A phenylalanine on a surface helix was the landmark of the binding site on the target, a response regulator receiver domain-containing protein from Flavobacteriaceae. The binder was a 76-residue minibinder with two helices. All structures and effects on binding described here came from computation, and none from experiment.

Target sequence: MKKFETLYIVDDDDVYQFIAKKTIEQTGLVELIKTFSNGKEAIQFLESFIDSPELLPEIILLDLTMPVMDGWEFLENYFLLKPNIGKQVYIYIVSSSVNPIDVQKARNISEVTDYVVKPITKDKFIHLIKNL

Starting binder sequence: SREERKEAVFQIILKIMAEQQRILHKGQYKILDFEKKNPPTKKNKKIVKKGEKVLQKIDRAYNKIIRKYTKKTKAL

Structure prediction before any mutation:
């Protein structure tokens, strides 16, 4: 089973963040989990630490509905930043929505690895990263 | 012990979240099925919005419960 250094949780729901962080910590598969309350915080952190690869993520768990900068806007800004990121980043959209419109939109974005319906459980997380 | 109580509360939270998502997804699929089978008239759009509001109320009720249990975990 692979072990990752850094994972981001980008979600405005502080309760979900706490639960997701604890769930992922209990897998023992990730060394560092950073949490961000909106897309802007996450983009600013990426920009500020572009030269600190241990703080840059291998995995981003990205919510869609957030204040300030939503998940779609995050992906637009991430696309512009991506050429300066010197490592592979796997972005998963994690959402409560089962709407096929959201799923199809996500599939049309090359930076998105998969669309995952909440909640993210231990078994779901292990499954998502199994082939990485 | 205190750690065993924290873990027990965390497992309760996970079960409540699973039930919340199960109910919300079931409702979302019913709304999507209605939209597939019915033209988007003013009447049918109002029915969809009404269904969406019911799901929002259910979501809010579960979130209130989950926040209460999460505060207990942090206090332990």
């Amino acid at each position: 089973m692979k072990k990752f250094e850094t994972l981001y949780i980008v979600d405005d729901d502080d309760v979900y963040q706490f639960i997701a962080k604890k769930t992922i910590e209990q897998t023992g598969l990730v060394e560092l989990i950073k949490t961000f309350s909106n897309g802007k915080e996450a983009i600013q952190f990426l920009e500020s630490f572009i030269d600190s690869p241990e703080l840059l993520p291998e995995i981003i768990l990205l919510d869609l509905t957030m204040p300030v900068m939503d998940g779609w806007e995050f992906l637009e800004n991430y696309f512009l930043l991506k050429p300066n990121i010197g490592k592979q980043v796997y972005i998963y959209i994690v959402s409560s929505s089962v709407n096929p419109i959201d799923v199809q939109k996500a599939r049309n974005i090359s930076e998105v690895t998969d669309y995952v319906v909440k909640p993210i459980t231990k078994d779901k997380f292990i499954h998502l990263i199994k082939n990485l | 012990s205190r750690e065993e109580r924290k873990e027990a509360v965390f497992q309760i939270i996970l079960k409540i979240m699973a039930e919340q998502q199960r109910i919300l997804h079931k409702g979302q699929y019913k709304i999507l099925d209605f939209e597939k089978k019915n033209p988007p008239t003013k009447k049918n759009k109002k029915i969809v919005k009404k269904g969406e509001k019911v799901l929002q109320k259910i979501d809010r009720a579960y979130n209130k419960i989950i926040r209460k249990y999460t505060k207990k975990t942090k206090a332990l």

On the target, Phe18 belonged to a hydrophobic patch with Val15, Tyr16 and Ile19, bordered by Asp13 and Asp14 at one end and by Lys22 and Gln26 at the other. The site continued over Val117 to Pro119 and along a loop running from Ser96 toward Pro100. The binder's first helix stretched from target Gln26 to that loop, while its second helix lay against Val15, Phe18 and the aspartates. Each round was built on, and compared with, the best design so far, called the working design.

In round 1, Q21W+L32S+K74W was predicted to diminish binding. On the binder's first helix, Gln21 had rested against target Lys118 and Pro119, and Leu32 against Val98, Asn99 and Pro100. On its second helix, Lys74 had touched target Phe18. The variant could not be placed reliably on the target, so its new contacts were unknown. The bulky tryptophans may have crowded the interface, or the small serine may have left the loop uncovered, but their effects could not be separated. The starting sequence remained the working design.

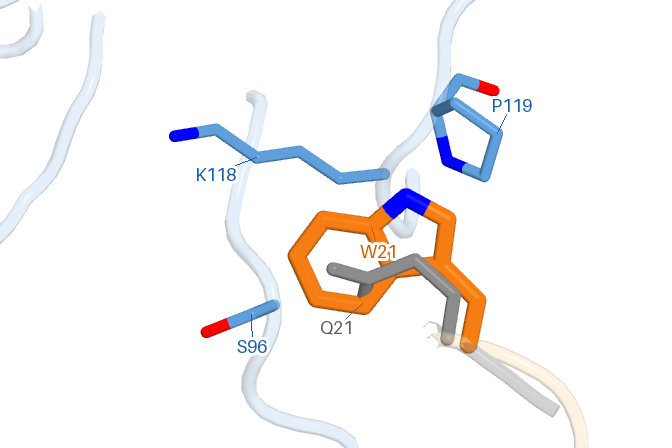
The Q21W edit, with the old side chain in gray, the new one in orange, and target Ser96, Lys118 and Pro119 in blue. Only one of the repeated predictions is pictured each time, with dashes for its possible hydrogen bonds; the text follows the consensus of the predictions, so the two can differ.

Round 2 tested Q28Y, and predicted binding was weaker. Binder Gln28, on the first helix, had formed hydrogen bonds to the backbone of target Ser96 and Val98 while also lying against Val98. A glutamine amide can both donate and accept hydrogen bonds, which suits the exposed backbone of a loop, and a rigid tyrosine ring probably could not reproduce that geometry. No dependable model of the complex emerged, and the edit was dropped.

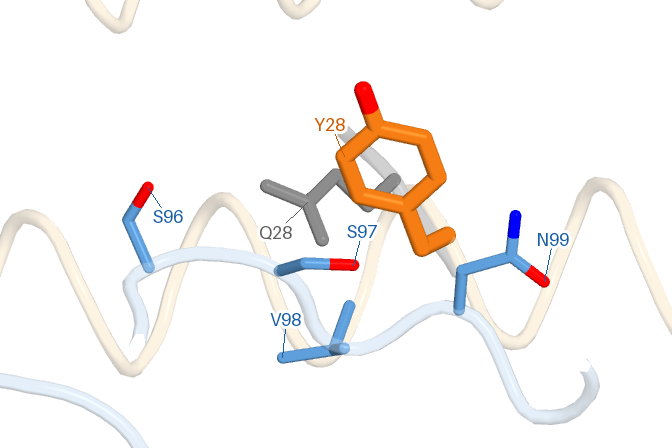
The Q28Y edit beside target Ser96, Ser97, Val98 and Asn99.

Q28M, in round 3, was also expected to hurt binding. Methionine resembles glutamine in length and flexibility but lacks its amide. The binding arrangement was again uncertain, yet the comparison suggested that a side chain of about the right size was not enough, and that the hydrogen bonds to the target loop mattered. The binder kept Gln28.

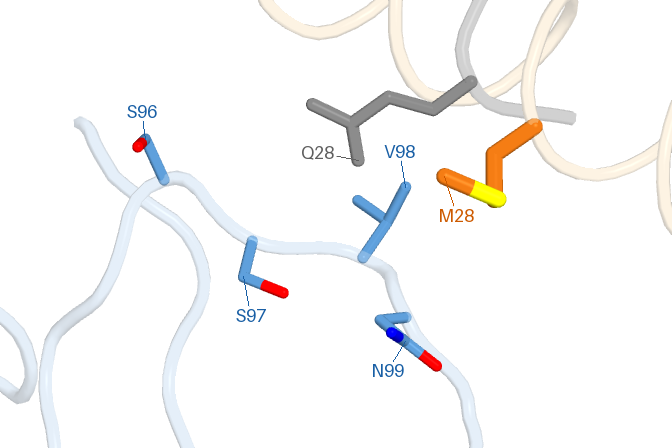
The Q28M edit beside the target loop from Ser96 to Asn99.

Round 4 introduced E7Q, which was expected to make a weaker binder. Glu7, near the beginning of the binder's first helix, had made a hydrogen bond to target Gln26. Glutamine can also hydrogen-bond, but its neutral amide is generally a poorer acceptor than a carboxylate, and the lost negative charge may have complemented nearby target Lys22. Both explanations were tentative because the variant had no well-defined position on the target. The edit was not kept.

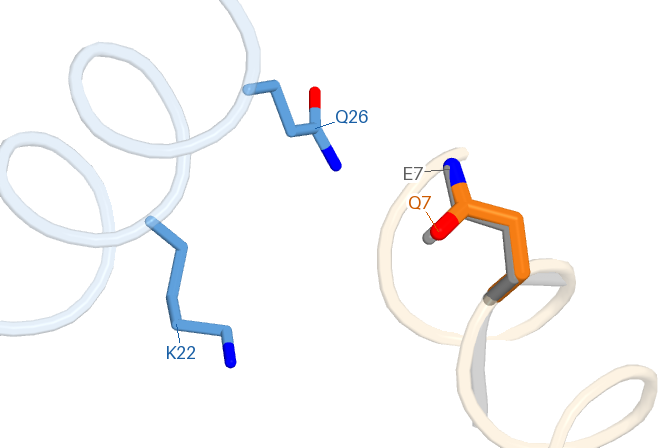
The E7Q edit with target Lys22 and Gln26.

In round 5, T73Y was predicted to boost binding greatly. Binder Thr73, near the end of the second helix, had touched target Phe18, and the tyrosine kept that partner. Its longer side chain plausibly reached the target helix more easily and offered the phenyl ring a broader surface. Elsewhere, binder Phe10 gained a contact with target Gln26. This variant became the working design.

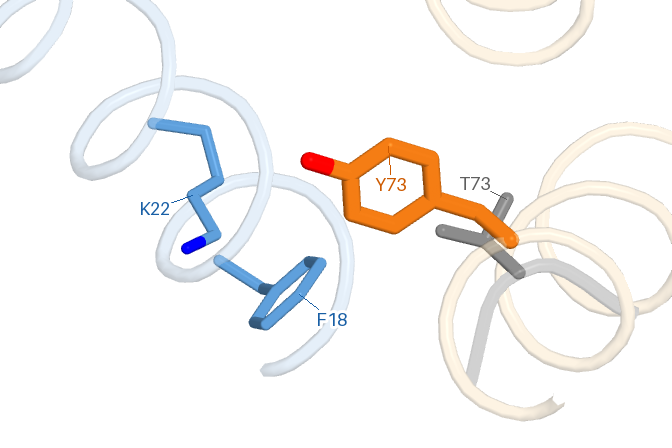
The T73Y edit with target Phe18 and Lys22.

With Q28V in round 6, predicted binding was far weaker. Valine is short, branched close to the backbone and unable to form side-chain hydrogen bonds, so it could not replace the links from binder Gln28 to the backbone of target Ser96 and Val98. The complex could not be modelled with confidence. Aromatic, flexible and small replacements had now all fared worse than glutamine, pointing to the missing amide as their shared defect. The edit was discarded.

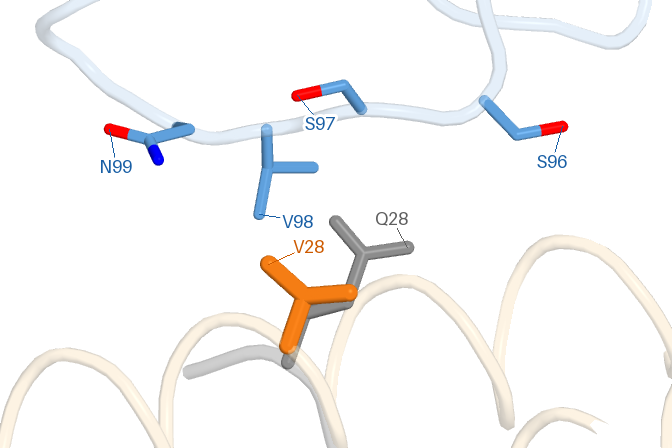
The Q28V variant laid onto the earlier design's pose, with target Ser96, Ser97, Val98 and Asn99.

Round 7 combined K50R+R60D+K74D, all on the second helix, and the set was expected to hurt binding. Binder positions 50 and 60 had no lasting contact with the target before or after. Asp74 only grazed target Phe18, where lysine had rested against it, while binder Ile66 gained a contact with target Val15. Aspartate is a poor helix former, and the added negative charge may have been unwelcome near the target's acidic residues, but no single edit could be blamed. None was carried forward.

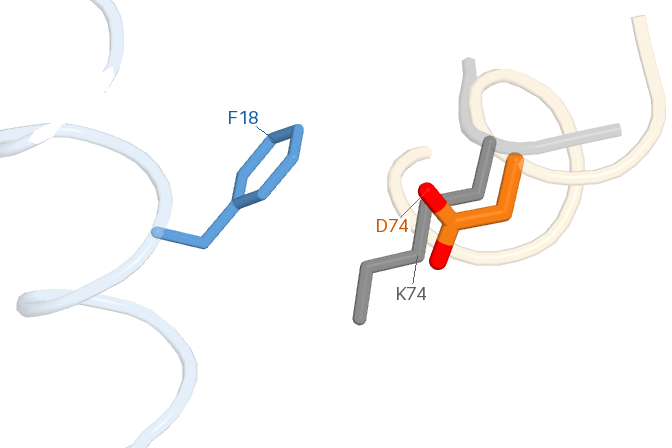
The K74D edit beside target Phe18.

T70I, in round 8, was expected to give a far stronger binder. On the second helix, Thr70 had sat against target Val15 and Phe18, and isoleucine occupied the same place. Exchanging a hydroxyl-bearing side chain for a larger hydrocarbon probably filled this hydrophobic patch better and avoided burying a polar group. Further along the helix, binder Asn63 gained a hydrogen bond to target Asp13 and a contact with Val15, although binder Asp59 also came close to the like charge of Asp13. Ile70 joined Tyr73 in the working design.

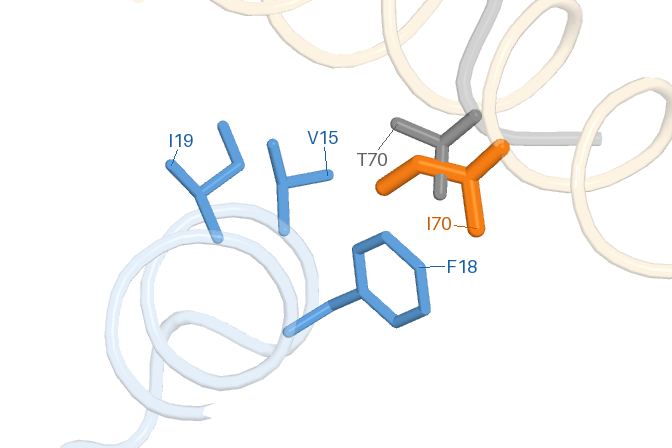
The T70I edit with target Val15, Phe18 and Ile19.

Round 9 tested Y73E, which left predicted binding about the same. In the working design, Tyr73 lay against both Phe18 and Lys22 of the target. Glutamate gave up that packing and formed a salt bridge with Lys22, apparently an even trade. An aromatic ring was therefore not essential here, at least with binder Ile70 already covering target Phe18. Since the edit offered no advantage, Tyr73 stayed.

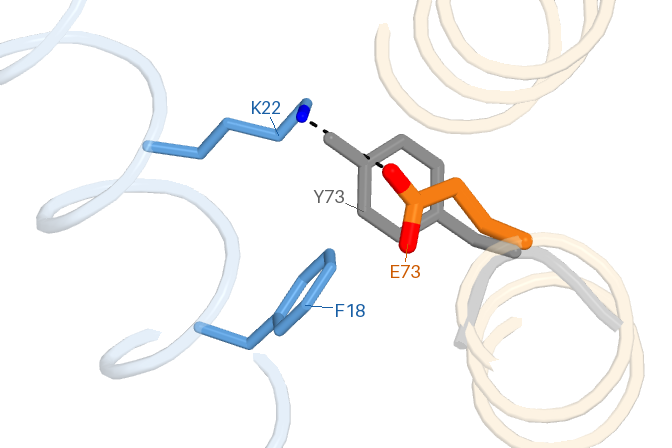
The Y73E edit with target Phe18 and Lys22.

In round 10, N63F was predicted to diminish binding. The phenylalanine, on the binder's second helix, touched target Asp13 and Val15 but could not supply the hydrogen bond that asparagine had made to Asp13. Placing a nonpolar ring against a carboxylate while removing its polar partner was a plausible cost. The first helix changed too: Phe10 lost contact with target Ile19, Leu32 lost target Val98, and His25 moved its hydrogen bond from the backbone of target Lys118 to that of Ser96. Asn63 was retained.

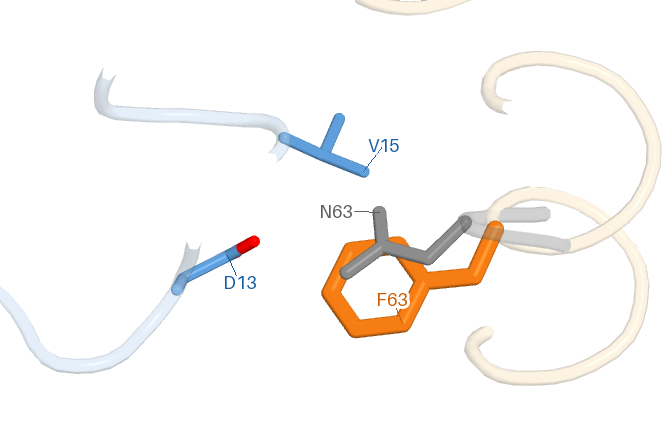
The N63F edit with target Asp13 and Val15.

Round 11 brought M17Y+K45L+D59F, and predicted binding was stronger. On the first helix, Met17 had contacted target Tyr16, Ile19 and Pro119; tyrosine kept these neighbors and also reached Val15. On the second helix, Phe59 lay against target Asp13, where aspartate had placed a like charge, and position 45 stayed out of the interface. Broader hydrophobic coverage and relief of charge repulsion were both reasonable explanations, though neither was tested alone. The gain came despite lost contacts between binder Phe10 and target Ile19 and between binder Leu32 and target Val98. All three edits entered the working design.

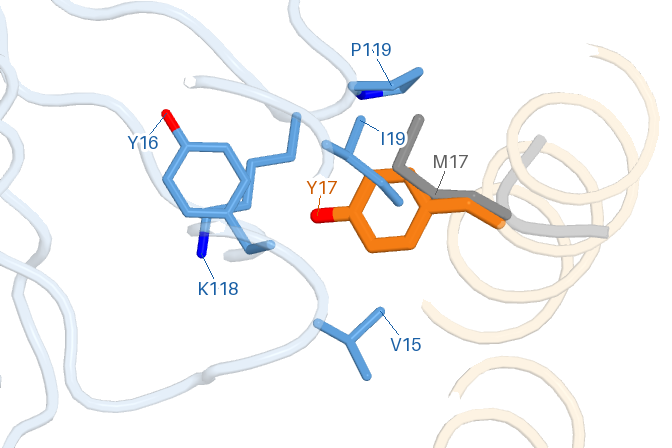
The M17Y edit among target Val15, Tyr16, Ile19, Lys118 and Pro119.

E35Q, in round 12, was expected to neither help nor hurt. This position on the binder's first helix made no persistent contact with the target as either glutamate or glutamine. The same substitution had been unfavorable at binder position 7, where the carboxylate had a partner, which illustrated how much the effect of an edit depends on its surroundings. The working design was unchanged.

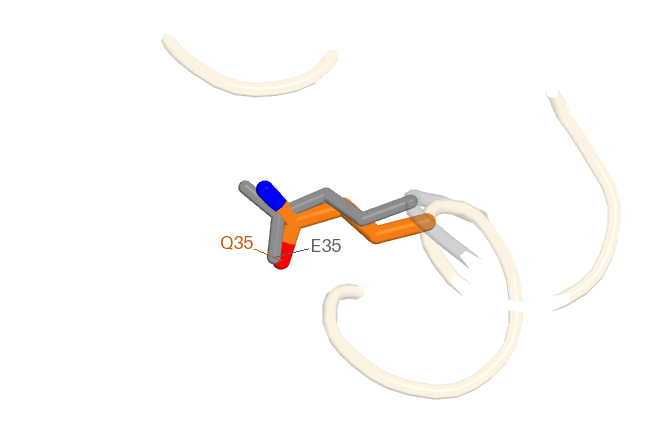
The E35Q edit, with no target residue close enough to be drawn.

Round 13 made the edit Y29N, with little change in predicted binding. Tyr29, on the binder's first helix, had leaned on target Val98, which the smaller asparagine scarcely reached. That contact seemed dispensable, perhaps because binder His25 and Gln28 also lay against the same valine. The edit was not adopted.

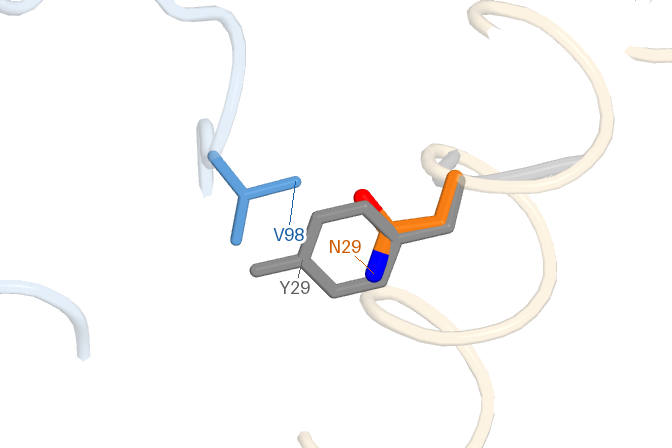
The Y29N edit beside target Val98.

Predicted binding also held steady with K74N in round 14. Asparagine, near the end of the binder's second helix, kept only a glancing contact with target Phe18, so the packing of the lysine appeared to contribute little. This suggested that the similar loss of contact in round 7 was not enough to explain that result, although the working design had changed in between. Lys74 remained.

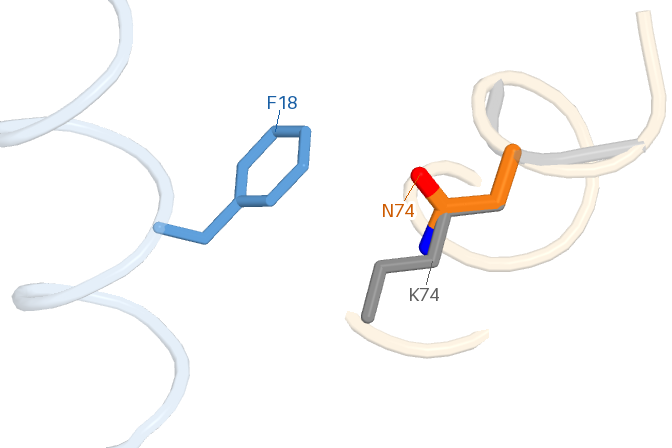
The K74N edit beside target Phe18.

In round 15, F10V+Q28T+Y29G was expected to produce a far weaker binder. All three edits shortened side chains on the first helix. Phe10 had contacted target Phe18, Lys22 and Gln26, whereas valine merely brushed Gln26. Thr28 and Gly29 no longer engaged the target loop, and the hydrogen bonds of Gln28 were gone. Binder Leu14 picked up target Ile19, but on the second helix Phe59 and Asn63 lost their contacts with target Asp13, and Lys74 lost target Phe18. The result agreed with the earlier replacements of Gln28, although the missing ring at position 10 and a helix-destabilizing glycine could have added to it. The set was rejected.

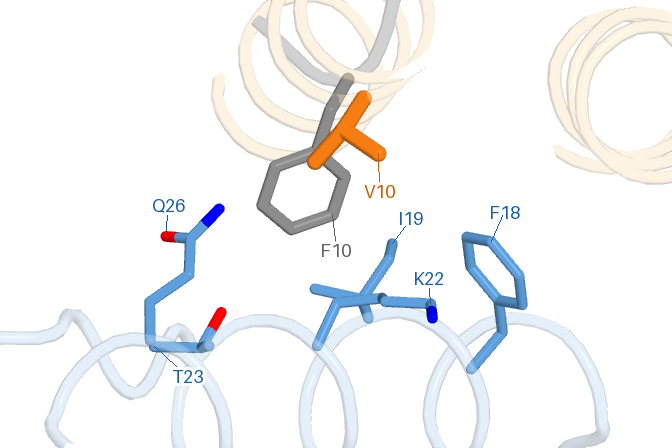
The F10V edit with target Phe18, Ile19, Lys22, Thr23 and Gln26.

Round 16 tested L24I, and predicted binding was essentially unchanged. Neither isomer made a stable contact with the target from this position on the first helix. Binder His25 gained a hydrogen bond to the backbone of target Ser96, without evident benefit, and Leu24 was kept.

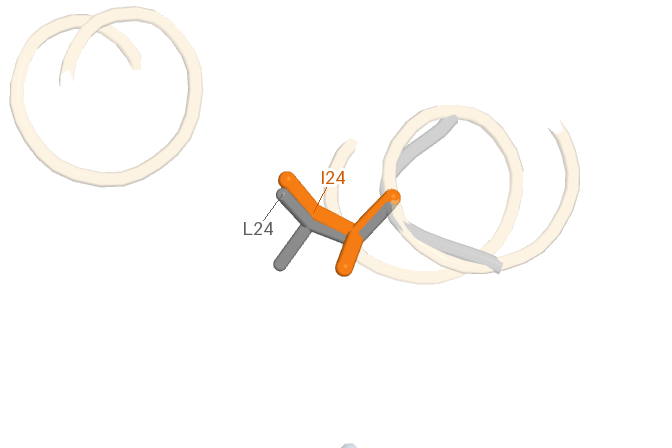
The L24I edit, with no target residue near enough to be shown.

The best design overall was the one from round 11, which differed from the start by M17Y+K45L+D59F+T70I+T73Y. It was expected to be a far stronger binder than the starting design, and its interface was modelled with confidence.

Final binder sequence: SREERKEAVFQIILKIYAEQQRILHKGQYKILDFEKKNPPTKKNLKIVKKGEKVLQKIFRAYNKIIRKYIKKYKAL

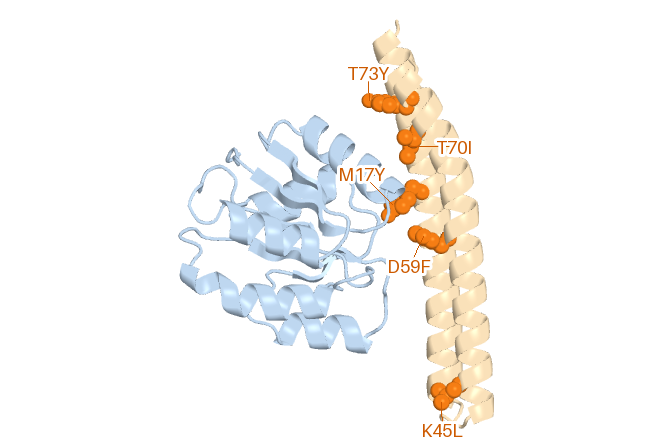
The whole final complex, with the target in pale blue, the binder in pale orange, and the side chains that differ from the start as orange spheres.

Taken together, the predictions favored a binder that covered the target's hydrophobic helix and offered matching polar groups around it. The largest gains came from isoleucine at binder position 70, against target Val15 and Phe18, and from tyrosine at position 73, against Phe18, where a glutamate paired with target Lys22 later served about as well. Threonine was a poorer choice at both positions. Binder Tyr17, spanning target Val15, Tyr16, Ile19 and Pro119, and an uncharged Phe59 beside target Asp13 were favored only as part of a group of edits.

Among the binder's polar residues, the predictions favored Gln28 for the backbone of target Ser96 and Val98, Glu7 for target Gln26, and Asn63 for target Asp13. Binder positions 24, 29, 35 and 74 each tolerated the single substitution tried there. The changes to avoid were replacing the amides at positions 28 and 63 and neutralizing Glu7. On the less direct evidence of combined edits, the predictions also argued against shortening several first-helix contact residues at once or bringing negative charge close to the target's aspartates.